Fitting a minibinder to DNA gyrase inhibitor

The surface this binder covers on its target, DNA gyrase inhibitor, is built from helices, strands and loops. It is rich in aromatic side chains, with charged groups and accessible stretches of backbone among them.

The target sequence: MNYEIKQEEKRTVAGFHLVGPWEQTVKKGFEQLMMWVDSKNIVPKEWVAVYYDNPDETPAEKLRCDTVVTVPGYFTLPENSEGVILTEITGGQYAVAVARVVGDDFAKPWYQFFNSLLQDSAYEMLPKPCFEVYLNNGAEDGYWDIEMYVAVQPKHH

The starting binder, 65 residues in three helices: MEERVRELAEEFDRTGDEEVFREVLRAADELVEEWSRGGAPRSAWMFFYMLARRLQRARSRHARR

Predicted starting complex, target first:
């Protein structure tokens, strides 16, 4: 899989932190996010999912994710934004790959990306949350175009 | 199939054997194809992230010239 090593500025993000089985919470989170974005007339830059836990080690009811939009650094929460978090995705060096997801098969492109990164001679993955940026609305389009982000650093030599 | 991938990854973690590393990747290839046919859970890609990081750390730890 082709990828680029990019220096990313921090992202200011606003949305919902959810706890529970990701098959349920990611959908609910984006539904809540769309309602909030519409009700407050927010113009989001990016739509993002961030995943915090290892499902092999964390019971499904305790899994954490964020469903958020990227906003300008000067952004403040409007009145009546109860339950909305305002936080940051850390800046730094990232490997970035673009993929098309068909049939909700998000696992395949992510696996191909990680497999390629395992073989990179110059960079290693960092223990920071991975995230995906949605480039289109897959519910309307029948596919998702996504950017996949993995924090990296140069290998020690 | 997940369990086989985990068992092979644990063996690589203990031994640093590059043949075992290749076996992990072959088993992971089979798992991703099975999930592509049968529908993967939303969490499935995080399994591969955690696997990749485990293999990376183990390989670095065992690296010798």

The binder's third helix supplies most of the contact, meeting target residues such as Trp22, Tyr51 and Phe114. Its second helix lies against the target's Lys108 and Tyr111, and the loop between the two reaches the target's Glu23. Each step mutates the baseline, the best binder so far. All structures and effects on binding are computed, and none has been measured in an experiment.

The first step is Pro41Asp/Ala44Leu/Tyr49Met. Pro41 rests on the target's Glu23 and Ala44 grazes its Ala107, while Tyr49 lies against target Phe114 and Cys130 and hydrogen bonds to the backbone of Leu126 and Lys128. Predicted affinity falls sharply. No reliable bound arrangement emerges, so there are no new contacts to show which mutation is responsible.

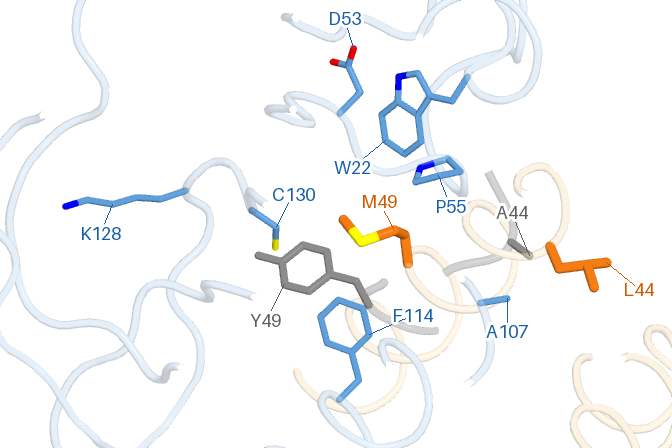
Tyr49Met and Ala44Leu, with old side chains in gray, new ones in orange, and target residues including Ala107, Phe114 and Cys130 in blue. Throughout, dashed lines are the polar contacts of just the one model drawn; only those that persist from model to model count as bonds in the text.

Next comes Phe21Tyr/Trp45Pro. Phe21, in the second helix, has no steady partner on the target. Trp45, early in the third, touches the target's Tyr51, Ala107, Trp110, Phe114 and Cys130. The modelled interaction gets much stronger, and this becomes the baseline. Tyr21 only brushes target Leu118, while Pro45 sits against Phe106, Ala107 and Trp110. Proline is often comfortable in a helix's first turn, and its compact ring may fit here more easily than tryptophan, though the two mutations are not tested separately.

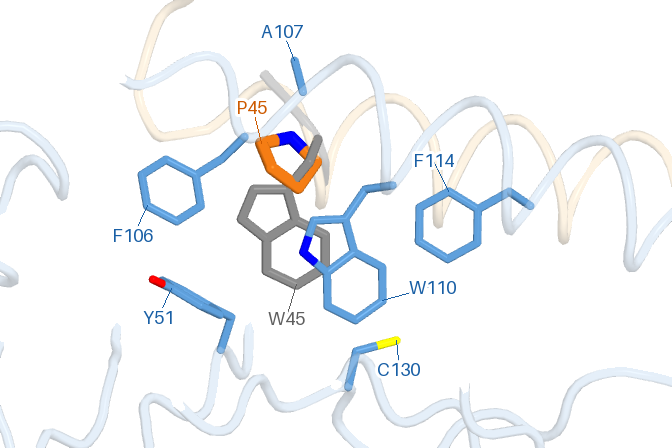
Trp45Pro among target residues including Phe106, Ala107 and Trp110.

Arg6Glu/Val32Leu/Tyr49Ala changes all three helices. Arg6 forms a salt bridge with target Asp56, Val32 leans on target Lys108 and Tyr111, and Tyr49 still bonds to the target's backbone. The step is predicted to weaken binding and is dropped. Glu6 now puts a negative charge beside Asp56, Leu32 adds target Ala107, and Ala49 keeps only Phe114. The binder's Arg53 takes over the backbone bonds, but its Glu33 and Ser36 lose their polar contacts. Charge repulsion and the missing ring are both plausible costs.

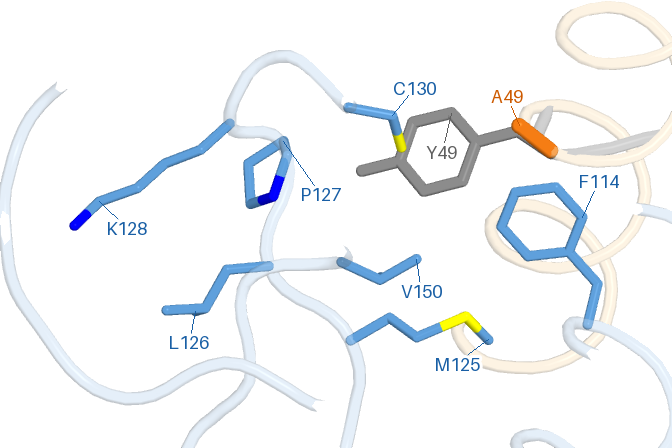
Tyr49Ala near the target's Phe114, Leu126, Lys128 and Cys130.

Ser43Tyr/Pro45Trp enlarges a serine that touches target Trp22 and Pro55, and restores tryptophan where proline meets target Phe106, Ala107 and Trp110. It is predicted to destabilize the complex greatly. Both new rings reach more of the target, including Tyr51, but the binder's Arg42 loses its contact with Trp22 and its backbone hydrogen bond to Glu23. The added bulk may push the binder's loop out of place.

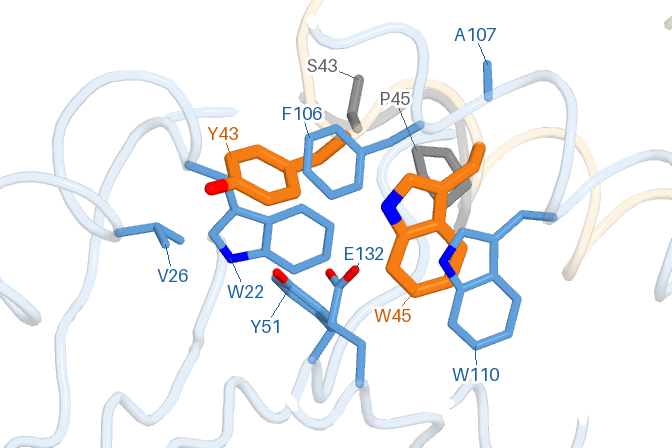
Pro45Trp and Ser43Tyr with the target's Trp22, Tyr51, Phe106 and Trp110.

Farther along the third helix is Ala52Met/Gln56Arg. Ala52 nestles against target Phe114, Leu118 and Met125, and Gln56 touches Glu124 and Met125, bonding to the latter's backbone. Predicted affinity drops steeply. Neither replacement touches Met125: Met52 extends toward target Tyr111 and Asn115, and Arg56 lies on Leu118 near the positive Lys155. The binder's Leu25 also loses its backbone bond to Tyr111. Crowding and charge repulsion could both contribute.

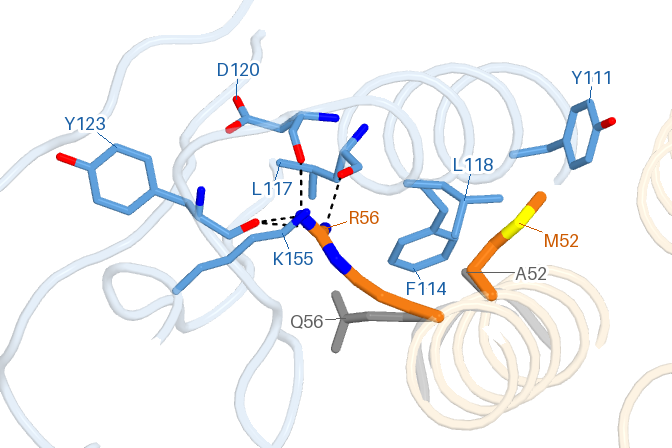
Ala52Met and Gln56Arg beside the target's Tyr111, Phe114, Leu118 and Lys155.

Tyr21Lys/Pro45Phe/Tyr49Glu replaces the binder's light touch on target Leu118, its proline beside Trp110 and its ring against Phe114 and Cys130. The modelled interaction gets far weaker, with no dependable placement of the binder. A carboxylate in nonpolar surroundings could be costly, as could renewed bulk at position 45, but both are guesses from chemistry.

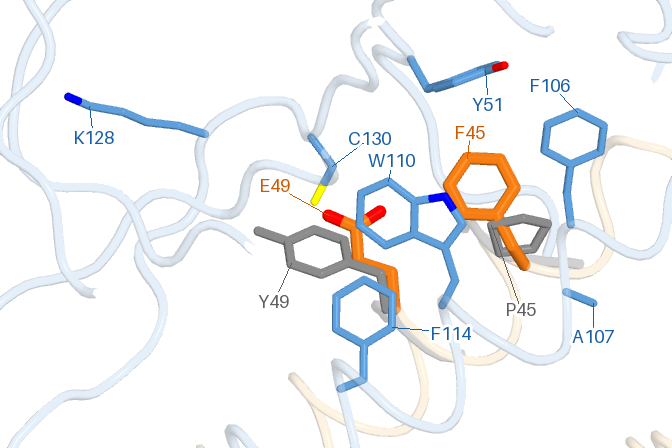
Tyr49Glu and Pro45Phe with the target's Phe106, Trp110, Phe114 and Cys130.

In Ala28Gly/Tyr49Phe/Arg53Met, the outgoing alanine touches target Tyr111, the tyrosine bonds to the backbone of Leu126 and Lys128, and the arginine rests on Pro127. Predicted affinity rises, and all three mutations join the baseline. Gly28 hardly reaches Tyr111. Phe49 gives up the hydrogen bonds but stays against target Phe114 and Cys130, while Met53 spreads across Met125, Leu126 and Pro127. This suggests that the ring at 49 matters more than its hydroxyl, and that a flexible nonpolar chain suits this stretch of the target, although the gain belongs to the trio.

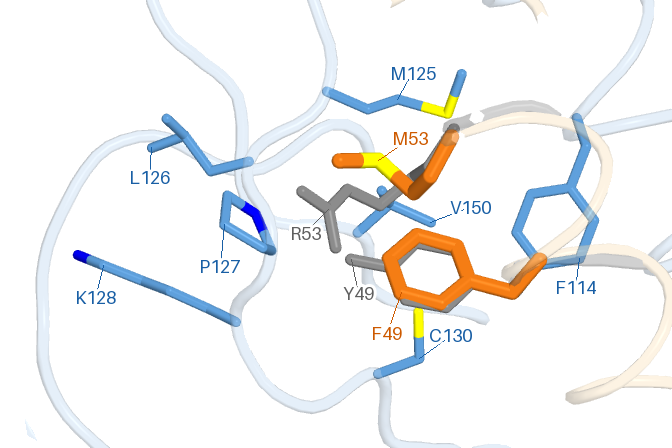
Tyr49Phe and Arg53Met with the target's Phe114, Met125, Leu126, Pro127 and Cys130.

Arg42Pro/Phe49Tyr returns the hydroxyl to the ring beside target Phe114 and alters the binder's loop. There Arg42 touches the target's Trp22 and Phe106, makes a backbone hydrogen bond to Glu23, bonds to Tyr51 and Tyr134, and forms a salt bridge with Glu132. The pair is expected to reduce affinity greatly. Tyr49 regains its backbone bonds, but Pro42 touches only Trp22 and Glu23. Since earlier baselines accommodate Tyr49, losing the arginine's network is the likelier cause.

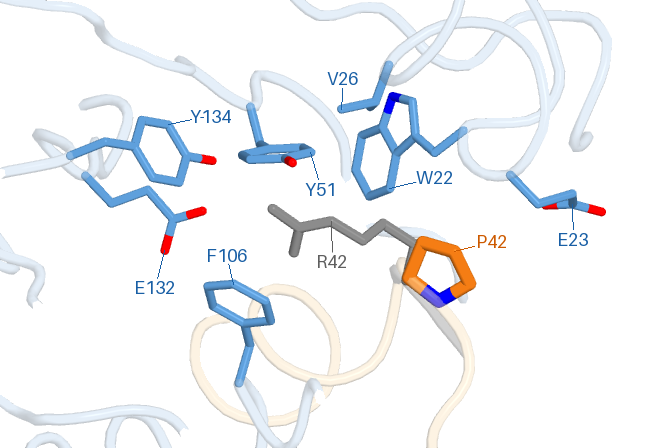
Arg42Pro with the target's Trp22, Glu23, Tyr51, Glu132 and Tyr134.

Pro41Arg/Arg42His/Phe48Trp involves a proline that skims target Glu23, the arginine paired with Glu132, and a phenylalanine lying on Tyr111 and Phe114. Binding is predicted to weaken severely. The binder's position becomes uncertain, so contacts offer no explanation, though histidine is shorter than arginine and usually uncharged.

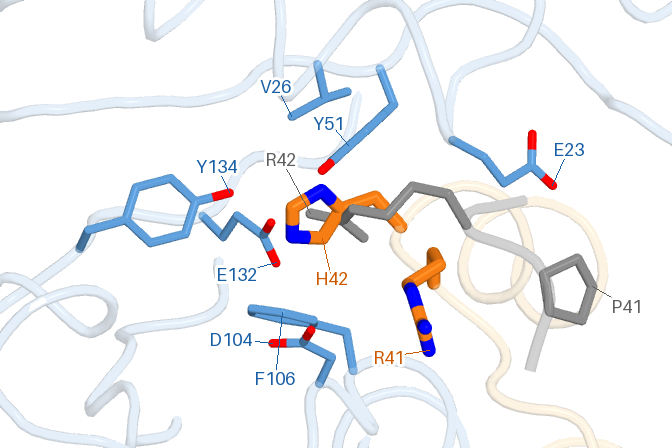
Arg42His and Pro41Arg near the target's Glu23, Tyr51, Phe106 and Glu132.

Glu33Trp/Arg42Lys/Met46Arg follows. Glu33 pairs with target Lys108, Arg42 with Glu132, and Met46 fits against Trp22, Tyr51 and Pro55. The modelled complex is much less stable. Trp33 finds no steady partner, and Arg46 brings a charge to methionine's largely nonpolar neighbors. Lys42 keeps the backbone bond to Glu23 but misses Tyr51, Tyr134 and Glu132. Positive charge alone apparently cannot reproduce the bonding of arginine's broad, flat tip.

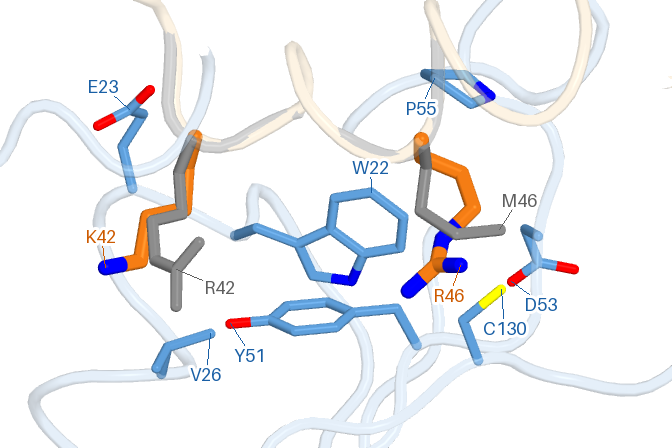
Arg42Lys and Met46Arg with the target's Trp22, Glu23, Tyr51 and Pro55.

Glu33Phe/Pro45Ala/Phe49Val exchanges the partner of target Lys108, the proline against Trp110 and the ring against Phe114 and Cys130. Predicted affinity falls a long way, and no trustworthy bound structure results. Removing a salt bridge while shrinking two nonpolar side chains may leave too little to hold the binder in place.

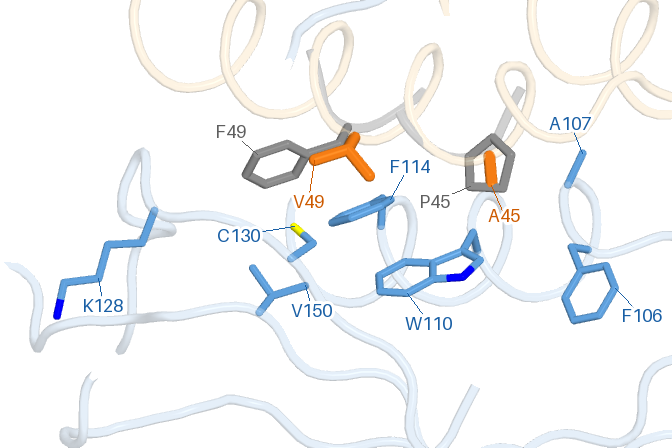
Phe49Val and Pro45Ala beside the target's Phe106, Trp110, Phe114 and Cys130.

Ser43Val/Met50Ser/Met53Leu stays within the third helix, where Ser43 meets target Trp22 and Pro55, Met50 meets Asn54, and Met53 covers Met125 through Pro127. Predicted binding is about the same, so the baseline stands. Val43 keeps serine's partners, Ser50 hydrogen bonds to Asn54, and Leu53 retains Met125 and Pro127. These positions seem to allow some variety, unless opposing effects cancel.

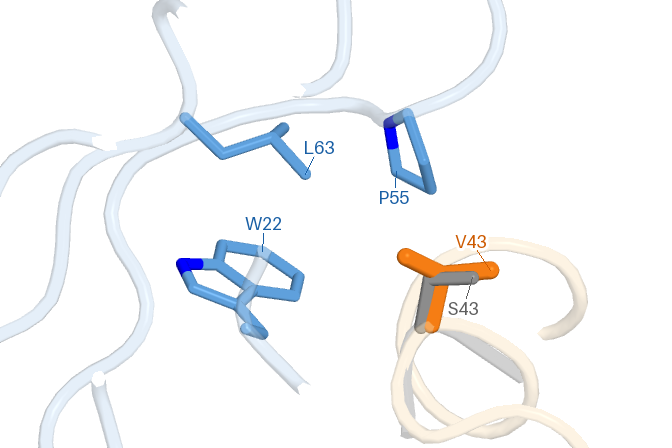
Ser43Val with the target's Trp22, Pro55 and Leu63.

Ala40Asp/Phe48Ile changes a loop alanine in faint contact with target Glu23 and Ala107, along with the ring on Tyr111 and Phe114. The step is predicted to destabilize the complex substantially. Asp40 bonds to the backbone of target Phe106 and Ala107 but sits near the negative Asp105. Ile48 keeps phenylalanine's partners and adds Ala107, while the binder's Pro45 loses Ala107 and its Ala52 loses Met125. Repulsion, or a poorer fit of the branched chain against aromatic rings, may outweigh the new bonds.

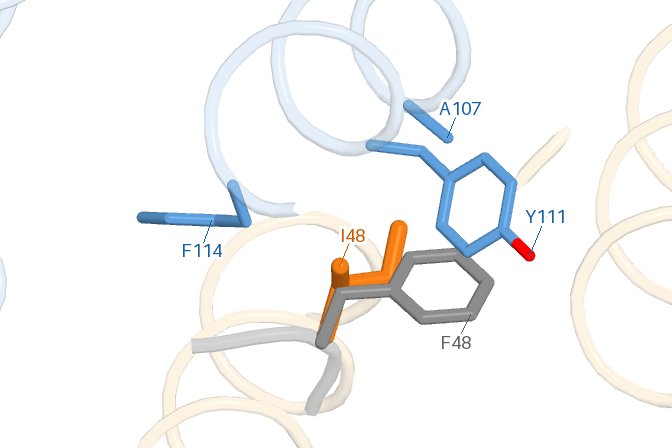
Phe48Ile with the target's Ala107, Tyr111 and Phe114.

Ala9Leu/Ala40Pro takes that same loop alanine near target Ala107, plus one in the first helix with no steady target contact. The modelled interaction is essentially unchanged, and neither mutation is kept. Leu9 stays out of the interface, and Pro40 settles against target Asp105 and Ala107. The binder's Met46 and Met50 also gain contacts, without evident benefit.

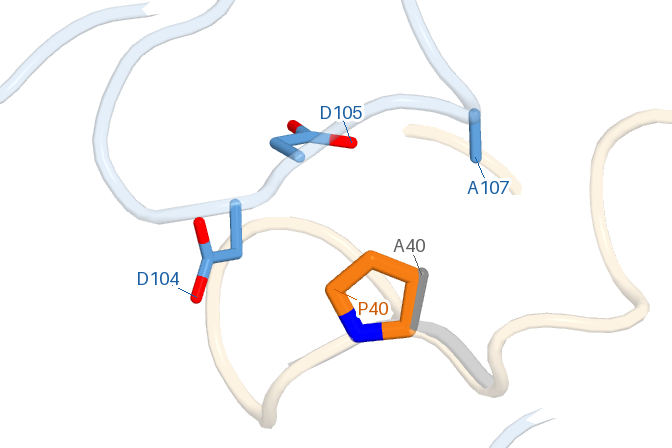
Ala40Pro beside the target's Asp104, Asp105 and Ala107.

Met46Tyr/Met53Val replaces the methionine against target Trp22, Tyr51 and Pro55 and the one along Met125 through Pro127. A large loss of affinity is expected. Tyr46 has the same neighbors as before, whereas Val53 just grazes Pro127. Valine may be too short, and it favors helices less than methionine or leucine does. The contacts do not reveal whether the tyrosine adds to the cost.

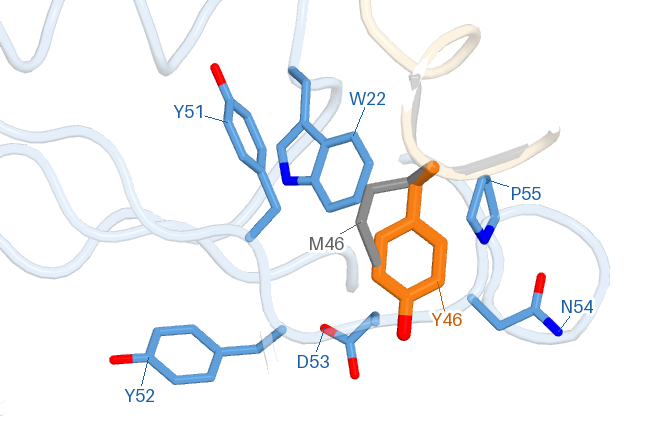
Met46Tyr among target residues including Trp22, Tyr51 and Pro55.

Glu11Arg/Ala40Pro reverses a first-helix charge that has no steady target partner and again replaces the alanine near target Glu23 and Ala107. Predicted affinity holds about level, leaving the baseline in place. Arg11 makes no lasting contact, and Pro40 again meets target Asp105 and Ala107. Proline at 40 thus appears tolerated in both pairings.

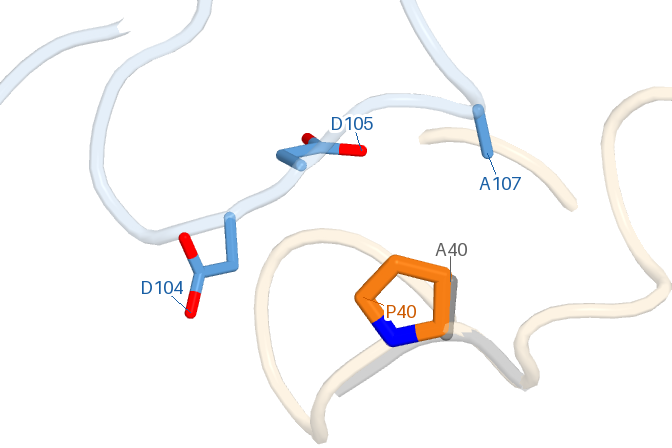
Ala40Pro with target residues Asp104, Asp105 and Ala107.

In Phe47Trp/Met50Ile, both outgoing residues face a target loop, Phe47 at Asp56 and Met50 at Asn54. The predicted stability of the complex hardly moves, and the baseline is retained. Trp47 lies on target Pro55 and hydrogen bonds to Asp56, Ile50 keeps Asn54, and the binder's Ala52 loses Met125. This polar loop seems able to accept different shapes.

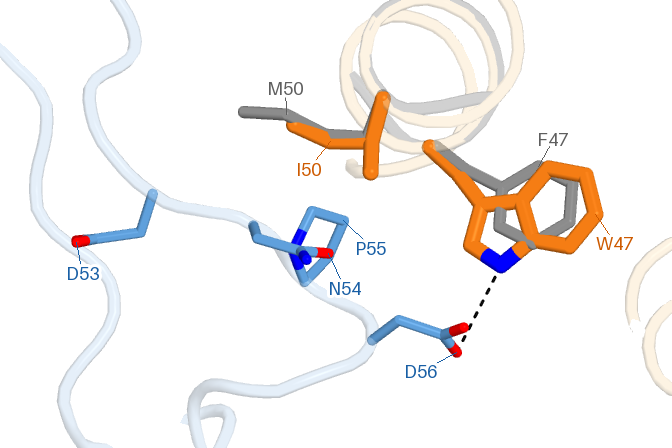
Phe47Trp and Met50Ile with the target's Asp53, Asn54, Pro55 and Asp56.

Asp29Asn/Val32Pro/Arg42Phe alters an aspartate that hydrogen bonds to target Tyr111, the valine on Lys108 and Tyr111, and the arginine linking Tyr51, Glu132 and Tyr134. The modelled interaction weakens drastically, and the binder cannot be placed with confidence. Proline may disrupt the second helix, and phenylalanine cannot supply arginine's polar bonds.

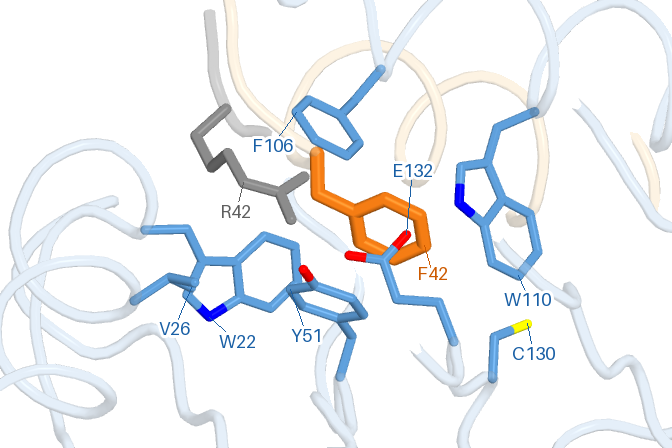
Arg42Phe with the target's Trp22, Tyr51, Phe106 and Glu132.

The best design overall comes from the seventh step and carries Phe21Tyr/Ala28Gly/Trp45Pro/Tyr49Phe/Arg53Met. It is predicted to bind much more strongly than the starting binder, with a confidently modelled interface.

Its sequence: MEERVRELAEEFDRTGDEEVYREVLRAGDELVEEWSRGGAPRSAPMFFFMLAMRLQRARSRHARR

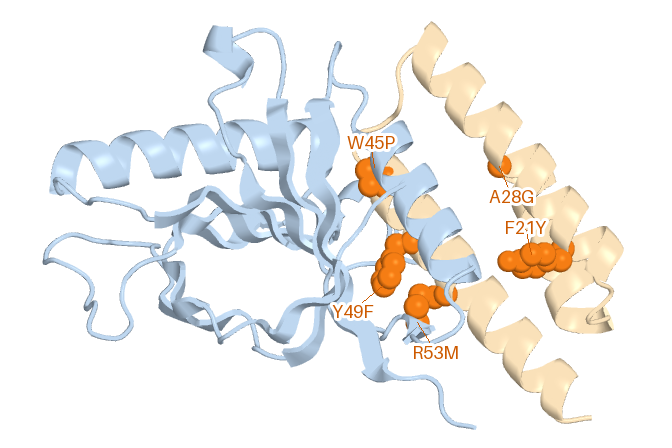
The whole final complex, with the target in pale blue, the binder in pale orange and side chains that differ from the start as orange spheres.

Against this target, the predictions favor a polar anchor beside a closely fitting, mostly nonpolar helix. The anchor is the binder's Arg42, which reaches target Tyr51, Glu132 and Tyr134. Every step that replaces it, even with lysine, sharply lowers predicted affinity, though always alongside other mutations.

Along the binder's third helix, the favored pattern is a compact proline at 45, methionine at 46 against target Trp22 and Tyr51, and phenylalanines at 48 and 49 around target Phe114. It continues with a small residue at 52, methionine or leucine at 53, and glutamine at 56 to bond with the backbone of target Met125. On the other helices, the binder's Asp29 and Val32 hold target Tyr111, while its Arg6 and Glu33 complement the charges of target Asp56 and Lys108.

Binder positions 47 and 50 appear more permissive. The predictions argue against combined bulk at 43 and 45, losing the rings at 48 or 49, and placing acidic side chains near the target's Asp56 or Asp105. They also suggest judging a larger side chain by what it displaces, since touching more of the target can come at the expense of a neighbor's fit.